The target was the HIT domain-containing protein from Pseudomonadota, numbered from one along the chain shown here: MQVDCPLCQIDRAKLVWQDERCSVIRVDDAAHPGFCRVVWRDHVAEMTDLAAADRRHLMDVVFATEAALRQLMQPAKINLASFGNMVPHLHWHVIPRFADDRHFPESVWGPAQREGVAHPGPDTAVLARAVQAALDAR
The starting binder was a nanobody, also numbered straight along its chain rather than by an antibody scheme: QVQLVESGGGLVQVGGSLRLSCVVSGSDISTSLLGWYRQAPGKRREMVADIFSNGSTYYAGSVKGRFTISRDNAKKTSYLQMNNVKPEDTGVYYCRLFSSSGYWGQGTQVTVSS

Predicted complex (target, then binder):
């Protein structure tokens, strides 16, 4: 655990789903509701620092989060990204995108294209159930 | 425009059965989560059952083993089979189509009499 790492200690108020190895958390972004992160439990910097089975498991949770958001929001696209330049604790962004959102077709970190429509996301309870259902169906 | 229309509600005796239907128009449902909720007088609307696009289901504890949710994507219809009904099952039943816009039906009344 790194003392100043915001992902070493998950904010329970943002927690959607968790197992022994990783967590799904909500991201508070008013322009992009439904924005989630899948966070590896331990402070590990890169995907290739994980054993193969752990890499597969992390990606299974990423894909389950994508599948959940697709069913709950019908976005135009899901964006998947793992950066870590600011927080080098392994995590994946899972971002529902709509043609009329603030940034489309740019990334959410790029220039705003319009004021945008913030499409409401699901509450935590139903998102948690959808993530688990997608994992069970694999 | 998306519309959800519930039907099949009515009066049913304790221990009896009732089947609710929800027909969706104006949208495809095949990739969406569908739900049934209910509201008793003076209480908040509560989840009863979910059915996911892959056919997986989830039930509130109070109805598990007694109610069955199903879907027919070709008919754009969700069903709630209510068996062994209890007085506490009385309420208005709503179907829900999950999306960012979020869509609800107008509700159908179920009244369980002793």
């Amino acid at each position: 655990m790194q003392v100043d790492c915001p992902l070493c200690q998950i904010d329970r108020a943002k927690l959607v789903w968790q197992d022994e190895r990783c967590s799904v958390i909500r991201v508070d972004d008013a322009a992009h509701p439904g924005f989630c992160r899948v966070v590896w439990r331990d402070h590990v910097a890169e995907m290739t620092d994980l054993a193969a089975a752990d890499r597969r498991h992390l990606m299974d949770v990423v894909f389950a989060t994508e599948a959940a958001l697709r069913q709950l929001m019908q976005p135009a696209k899901i964006n998947l990204a793992s950066f870590g330049n600011m927080v080098p604790h392994l995590h994946w962004h899972v971002i529902p995108r709509f043609a009329d959102d603030r940034h489309f077709p740019e990334s959410v970190w790029g220039p705003a294209q319009r004021e945008g429509v913030a499409h409401p996301g699901p509450d935590t309870a139903v998102l948690a159930r959808a993530v688990q259902a997608a994992l069970d169906a694999r | 425009q998306v519309q959800l229309v519930e039907s099949g509600g009515g009066l049913v005796q304790v221990g009896g059965s009732l089947r609710l239907s929800c027909v969706v128009s104006g949208s495809d449902i095949s990739t969406s989560l569908l739900g049934w909720y209910r509201q008793a007088p003076g209480k908040r609307r509560e989840m009863v059952a979910d059915i996911f696009s892959n056919g997986s289901t989830y039930y509130a504890g109070s109805v598990k083993g007694r109610f069955t949710i199903s879907r027919d994507n070709a008919k754009k219809t969700s069903y709630l089979q209510m068996n062994n009904v209890k007085p506490e099952d009385t309420g208005v039943y709503y179907c829900r189509l999950f999306s960012s816009s979020g869509y609800w039906g107008q509700g159908t009344q179920v009244t369980v009499s002793s």
Every structure and every outcome described here was computed by a model, none was measured, and nothing said about binding should be taken as an experimental result.

The first candidate carried Thr31Gln, a replacement in the first binding loop, CDR1. It was superior to the starting design by the score, and it became the parent. The contacts explained little of this. Threonine had sat at the edge of the interface, only loosely near the target's Arg70, Gln71 and Gln74, and glutamine sat there just as loosely. The visible change was elsewhere: the binder's Ser100, in CDR3, now also rested against the target's Met73 and Phe98. The longer polar side chain was at least tolerated at this rim, but how it helped remained unclear.

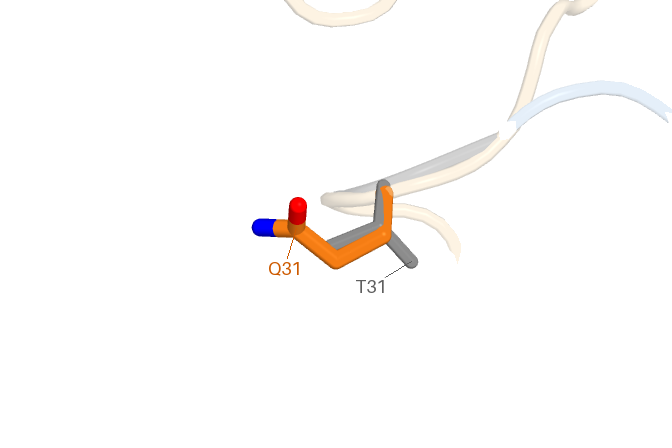
Close-up of Thr31Gln, with the old side chain in gray and the new one in orange; no target residue is close enough to be drawn. In every panel, a dashed line is a polar contact in that particular model; only those that persist from model to model count as bonds in the text.

The next candidate joined two replacements, Ser32Asp/Ser56Tyr, one in CDR1 and one in CDR2. By the score it was far inferior, and the parent stayed as it was. In the parent, Ser32 hydrogen-bonded to the target's Gln74, while Ser56 sat loosely near Ala133. With both replaced, the model no longer settled on a confident placement, so there were no new contacts to trust. Aspartate brought a negative charge and tyrosine a great deal of bulk; either might have been the problem, and the pair could not say which.

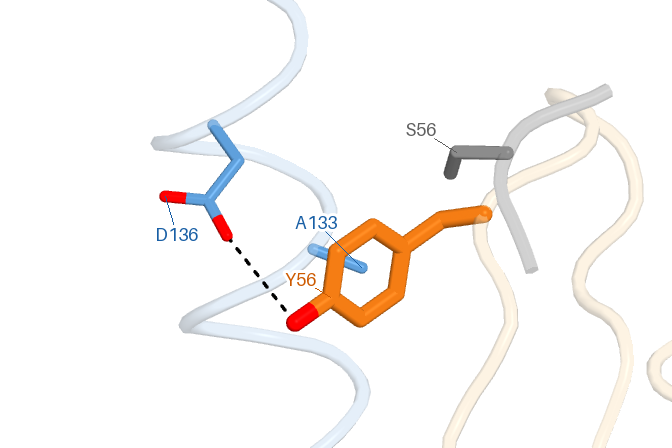
Close-up of Ser56Tyr, with the target's Ala133 and Asp136 drawn.

Leu33Ile came next, a swap between two greasy side chains of the same size in CDR1. The candidate was far inferior by the score, and the parent was kept. Leu33 had nestled against the target's Leu72, and its backbone paired with the backbone of Gln71. The isoleucine version gave no reliable pose. Since oiliness and size were unchanged, the likeliest inference was that this spot was sensitive to the shape of the side chain, with isoleucine branching closer to the backbone than leucine does.

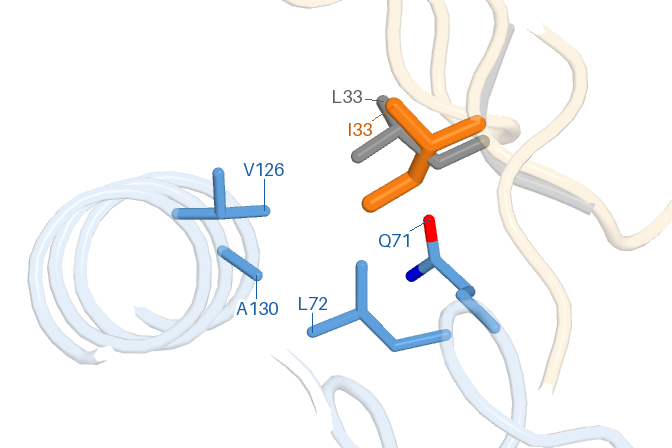
Close-up of Leu33Ile, with the target's Gln71, Leu72, Val126 and Ala130 drawn.

Phe52Leu moved the question to CDR2, exchanging an aromatic ring for a smaller greasy side chain. Again the result was far inferior by the score, and the parent did not change. Phe52 had covered a broad patch of the target: Gln71, Arg129, Ala130 and Ala133. Leucine in its place left the model without a confident arrangement. One reading was that the smaller side chain, on its own, filled too little of that patch.

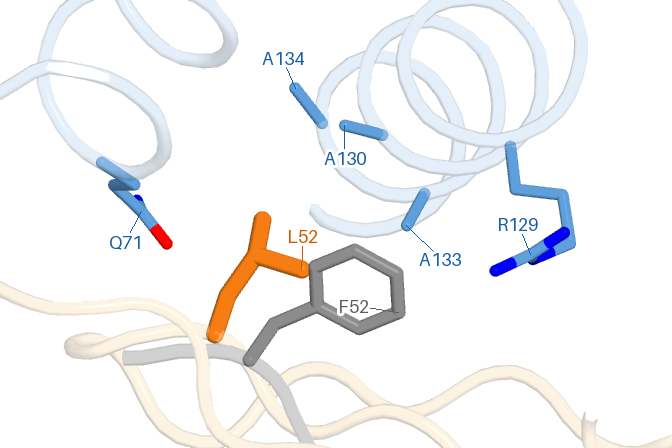
Close-up of Phe52Leu, with the target's Gln71, Arg129, Ala130, Ala133 and Ala134 drawn.

In CDR3, Phe98Trp traded one aromatic side chain for a larger one. This candidate was inferior by the score, though not by the wide margin of the three before it, and the parent stood. Here the pose could be read. Tryptophan still lay against the target's Leu72 and Val126 and added Pro122, but the hydrogen bond from the residue's backbone to Gln74 was gone. Ser100 nearby also lost its contacts with Met73 and His119. The extra bulk probably found its own contact at the expense of its neighbors.

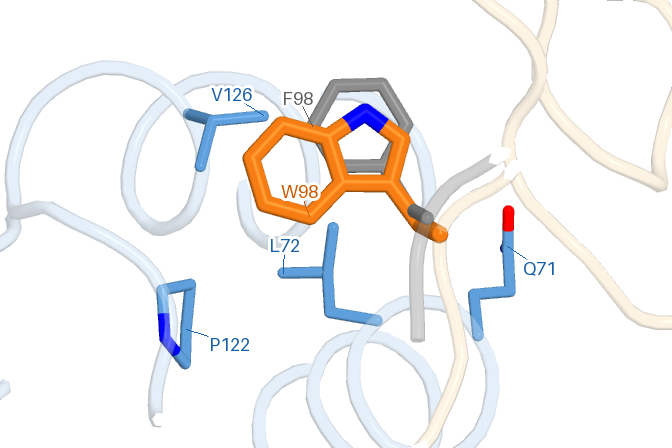
Close-up of Phe98Trp, with the target's Gln71, Leu72, Pro122 and Val126 drawn.

Position 33 returned with Leu33Thr, a smaller and more polar side chain. By the score the candidate was far inferior, so the parent was retained. The parent's leucine had its place against the target's Leu72 and its backbone pairing with Gln71; for threonine, no trustworthy pose emerged. Threonine shared isoleucine's branching near the backbone and was less greasy as well, so the result agreed with the idea that leucine's own shape mattered here.

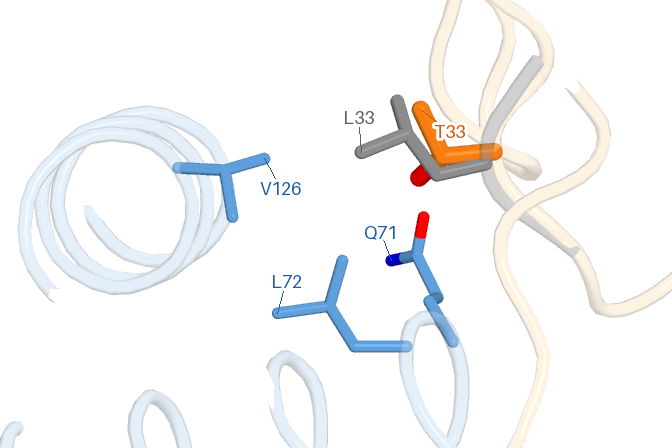
Close-up of Leu33Thr, laid onto the earlier design's pose, with the target's Gln71, Leu72 and Val126 drawn.

Another candidate carried Leu33Ser/Phe98Gly, cutting back two greasy side chains at once. It proved far inferior by the score, and the parent remained. Both residues had rested on the target's Leu72, with Phe98 reaching Val126 too, and both had made hydrogen bonds through their backbones. None of that could be placed with confidence afterwards. Losing so much greasy surface was a plausible cause, although the two losses could not be weighed separately.

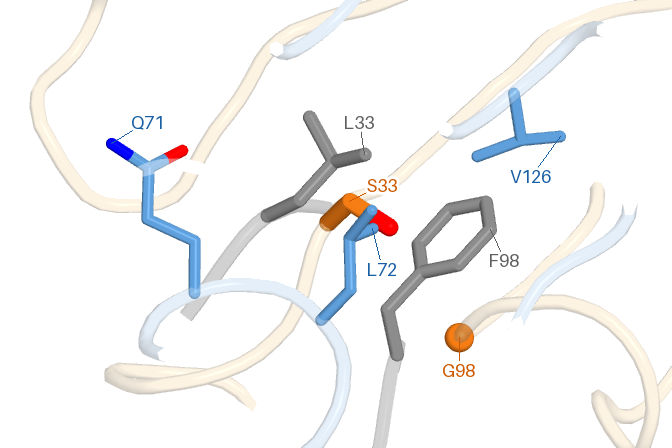
Close-up of Phe98Gly and Leu33Ser, with the target's Gln71, Leu72 and Val126 drawn.

Phe52Tyr/Ser99Tyr kept an aromatic ring at position 52 while adding a hydroxyl, and placed a large ring at position 99 in CDR3. The outcome was far inferior by the score, leaving the parent in place. Phe52 had its broad patch around Gln71, Arg129, Ala130 and Ala133, and the backbone of Ser99 paired with that of the target's Leu72. The model found no confident pose for the double replacement. The bulk added at 99 was one suspect and the new hydroxyl at 52 another; neither was isolated.

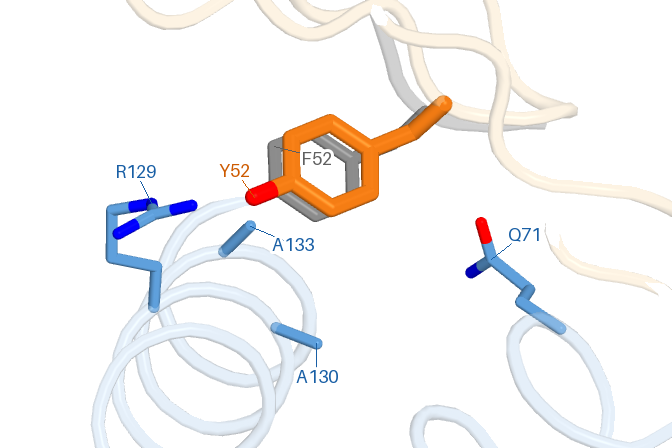
Close-up of Phe52Tyr, with the target's Gln71, Arg129, Ala130 and Ala133 drawn.

Leu33Asp put a negative charge where leucine had been. The candidate was far inferior by the score, and the parent was unchanged. The contact at stake was the same, leucine against the target's Leu72, and no dependable pose replaced it. A charged side chain would be expected to sit poorly against a greasy one. Taken with isoleucine and threonine, each tried alone, it suggested that neither a polar side chain nor just any greasy one would serve at this position.

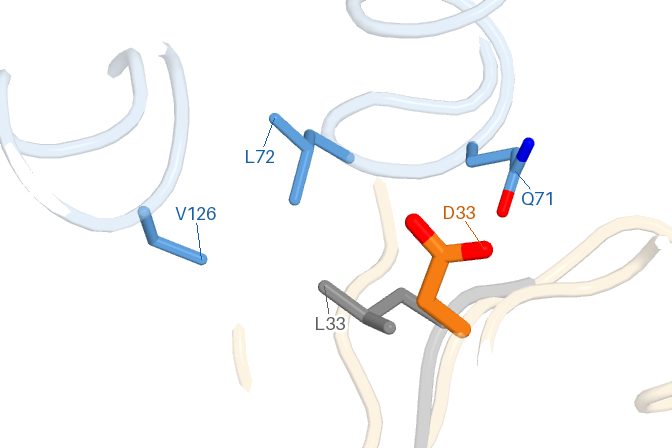
Close-up of Leu33Asp, laid onto the earlier design's pose, with the target's Gln71, Leu72 and Val126 drawn.

Ser32Gly then tested position 32 alone, removing the side chain altogether. It was far inferior by the score, and the parent held. Serine had hydrogen-bonded to the target's Gln74; glycine has no side chain with which to do so, and the predicted complex lost its confident pose. That made the small hydroxyl look important, though glycine's added flexibility in the loop may have contributed.

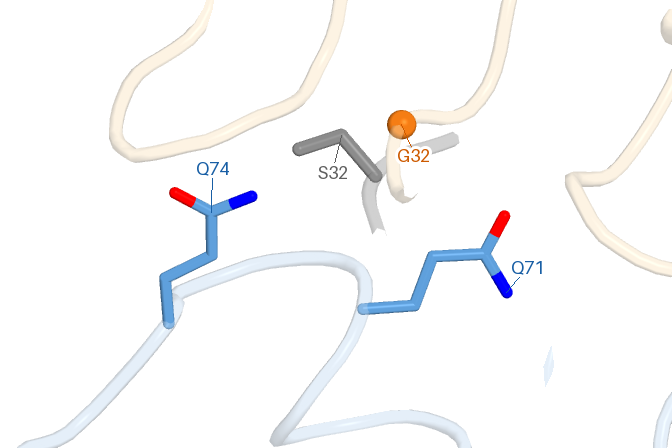
Close-up of Ser32Gly, with the target's Gln71 and Gln74 drawn.

Phe52Leu came back in company, as Phe52Leu/Ser56Gly, both in CDR2. This candidate was superior by the score and became the new parent. Leu52 now sat against the target's Gln71, Ala133 and Ala134, giving up Arg129 and Ala130. Gly56 remained only loosely near the target, by Ala133 and Ala137. Around them, Leu33 gained contacts with Gln71 and Ala130, and the binder's Tyr37 hydrogen-bonded to Arg129, while Ser100 gave up Met73 and Phe98 of the target. Because leucine alone had failed in the same parent, the glycine evidently made the difference, perhaps by giving the loop room to adjust. Glycine without the leucine was not tried.

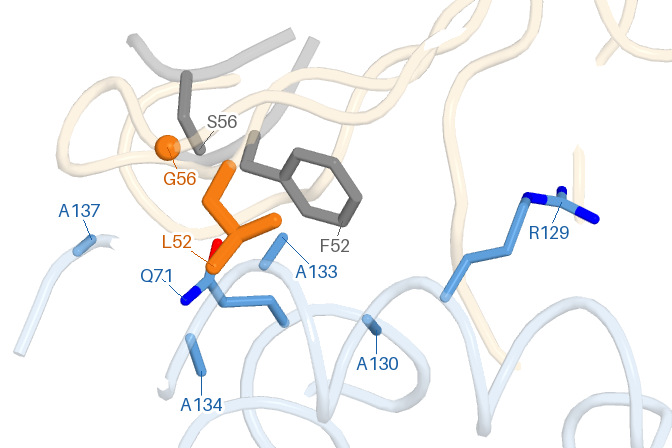
Close-up of Phe52Leu and Ser56Gly, with the target's Gln71, Arg129, Ala130, Ala133, Ala134 and Ala137 drawn.

Gly102Ser was a replacement in CDR3 at a residue with no steady contact with the target. The candidate came out level with the parent by the score, and the parent was kept. Serine at 102 made no steady contact either. The surroundings shifted, though: Ser100 lost its contacts with the target's His119 and Pro120, including a hydrogen bond to the backbone of Pro120, while the backbone of Gln31 gained one to Gln74. Those changes may have offset each other, but the contacts did not settle it.

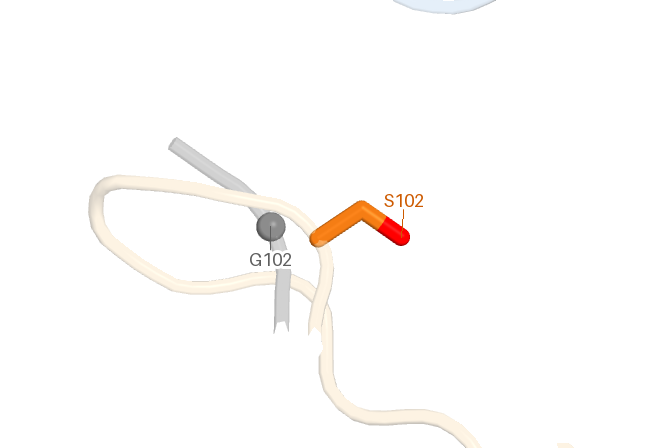
Close-up of Gly102Ser; no target residue is close enough to be drawn.

Leu52Ile/Phe98Leu altered two greasy contacts together, one in CDR2 and one in CDR3. By the score it was far inferior, and the parent stayed. Leu52 had been resting on Gln71, Ala133 and Ala134, and Phe98 on Leu72 and Val126. Both replacements were still greasy, yet no confident pose survived. Shape at 52 or the missing ring at 98 could have been responsible, and the pair left that open.

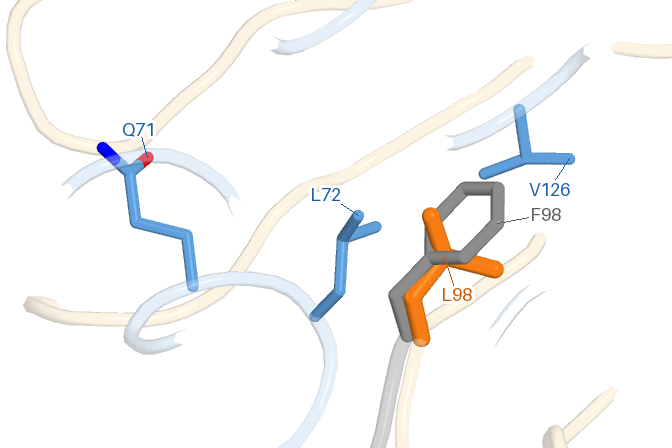
Close-up of Phe98Leu, laid onto the earlier design's pose, with the target's Gln71, Leu72 and Val126 drawn.

Asn54Gln, in CDR2, lengthened a side chain while keeping its amide group. The candidate was superior by the score and took over as the parent. Asn54 had only hovered near the target's Ala137; Gln54 formed a hydrogen bond to Gln71. The simplest inference was that the extra length let the same polar group reach a partner.

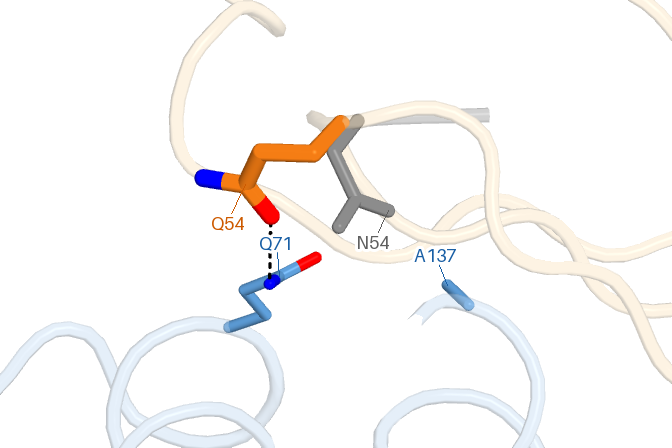
Close-up of Asn54Gln, with the target's Gln71 and Ala137 drawn.

Tyr58Leu/Ser99Asn paired a CDR2 replacement with one in CDR3. The result was far inferior by the score, and the parent was carried forward unaltered. Tyr58 had lain against the target's Arg129 and Gln132, whereas Ser99 was by now only loosely near Leu72 and Gln74. With both replaced, the pose was no longer reliable. Losing the aromatic ring beside Arg129 may have hurt, but the asparagine could not be cleared.

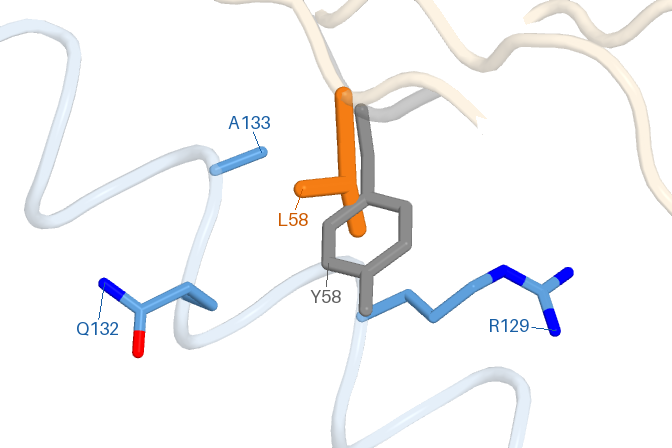
Close-up of Tyr58Leu, with the target's Arg129, Gln132 and Ala133 drawn.

Thr57Phe/Tyr58Arg changed two neighbors in CDR2. This candidate, too, was far inferior by the score, and the parent kept its place. Thr57 had been only marginally near the target's Ala133, while Tyr58 covered Arg129 and Gln132. No confident pose was found. An arginine beside the target's Arg129 would set two positive charges close together, a likely penalty, though the bulky phenylalanine may have shared the blame.

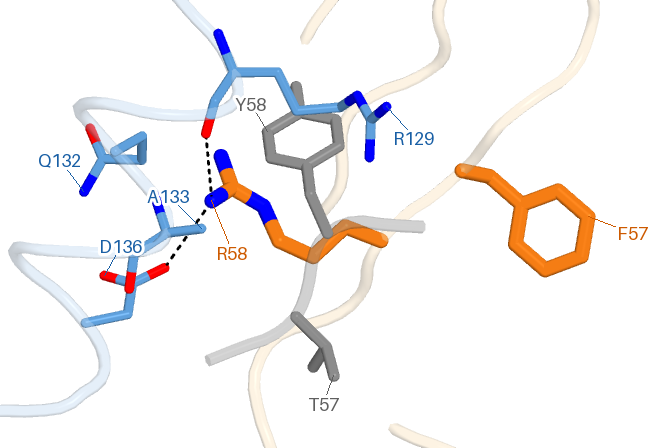
Close-up of Tyr58Arg and Thr57Phe, with the target's Arg129, Gln132, Ala133 and Asp136 drawn.

The overall best was therefore the parent that carried Thr31Gln, Phe52Leu, Ser56Gly and Asn54Gln, predicted to be far superior to the starting design and with a confidently modelled interface: QVQLVESGGGLVQVGGSLRLSCVVSGSDISQSLLGWYRQAPGKRREMVADILSQGGTYYAGSVKGRFTISRDNAKKTSYLQMNNVKPEDTGVYYCRLFSSSGYWGQGTQVTVSS

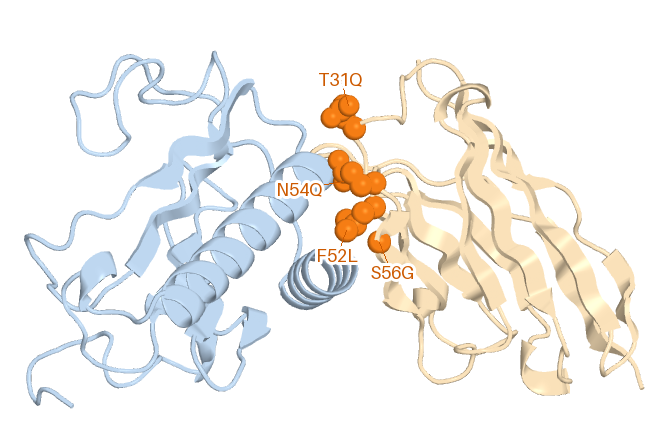
The whole final complex, with the target in pale blue, the binder in pale orange and the side chains that differ from the start shown as orange spheres.

What, then, did this target seem to want? The predictions favored a greasy center with polar contacts around it. Leucine at binder position 33, against the target's Gln71, Leu72 and Ala130, was the firmest lesson: isoleucine, threonine and aspartate each failed alone, and serine failed in a pair. At 98, phenylalanine served best against Leu72 and Val126. Tryptophan was inferior on its own, while glycine and leucine were tried only alongside other replacements.

Position 52 depended on its surroundings. Phenylalanine worked with serine at 56, and leucine worked once glycine was there. Tyrosine and isoleucine appeared only in failed pairs, so the doubt about them stands.

Among the polar positions, the predictions favored keeping serine at 32, where it bonded to Gln74, and a side chain at 54 long enough to reach Gln71. Glutamine at 31 was favored too, for reasons the contacts did not show. Tyrosine at 58 looked worth keeping beside Arg129 and Gln132, and a positive charge there looked unwise, although both of its replacements were tested in pairs. Bulk at 56, 57 or 99 was suspect on the same incomplete evidence.

Several contacts were never tested by replacement: Asp50, whose negative charge formed a salt bridge with Arg129; Tyr37 and Met47, also at Arg129; Ser53, bonded to Gln71; and Ser100, at His119 and Pro120. The model kept them in the final interface, which is a reason to preserve them, but not proof that they are needed.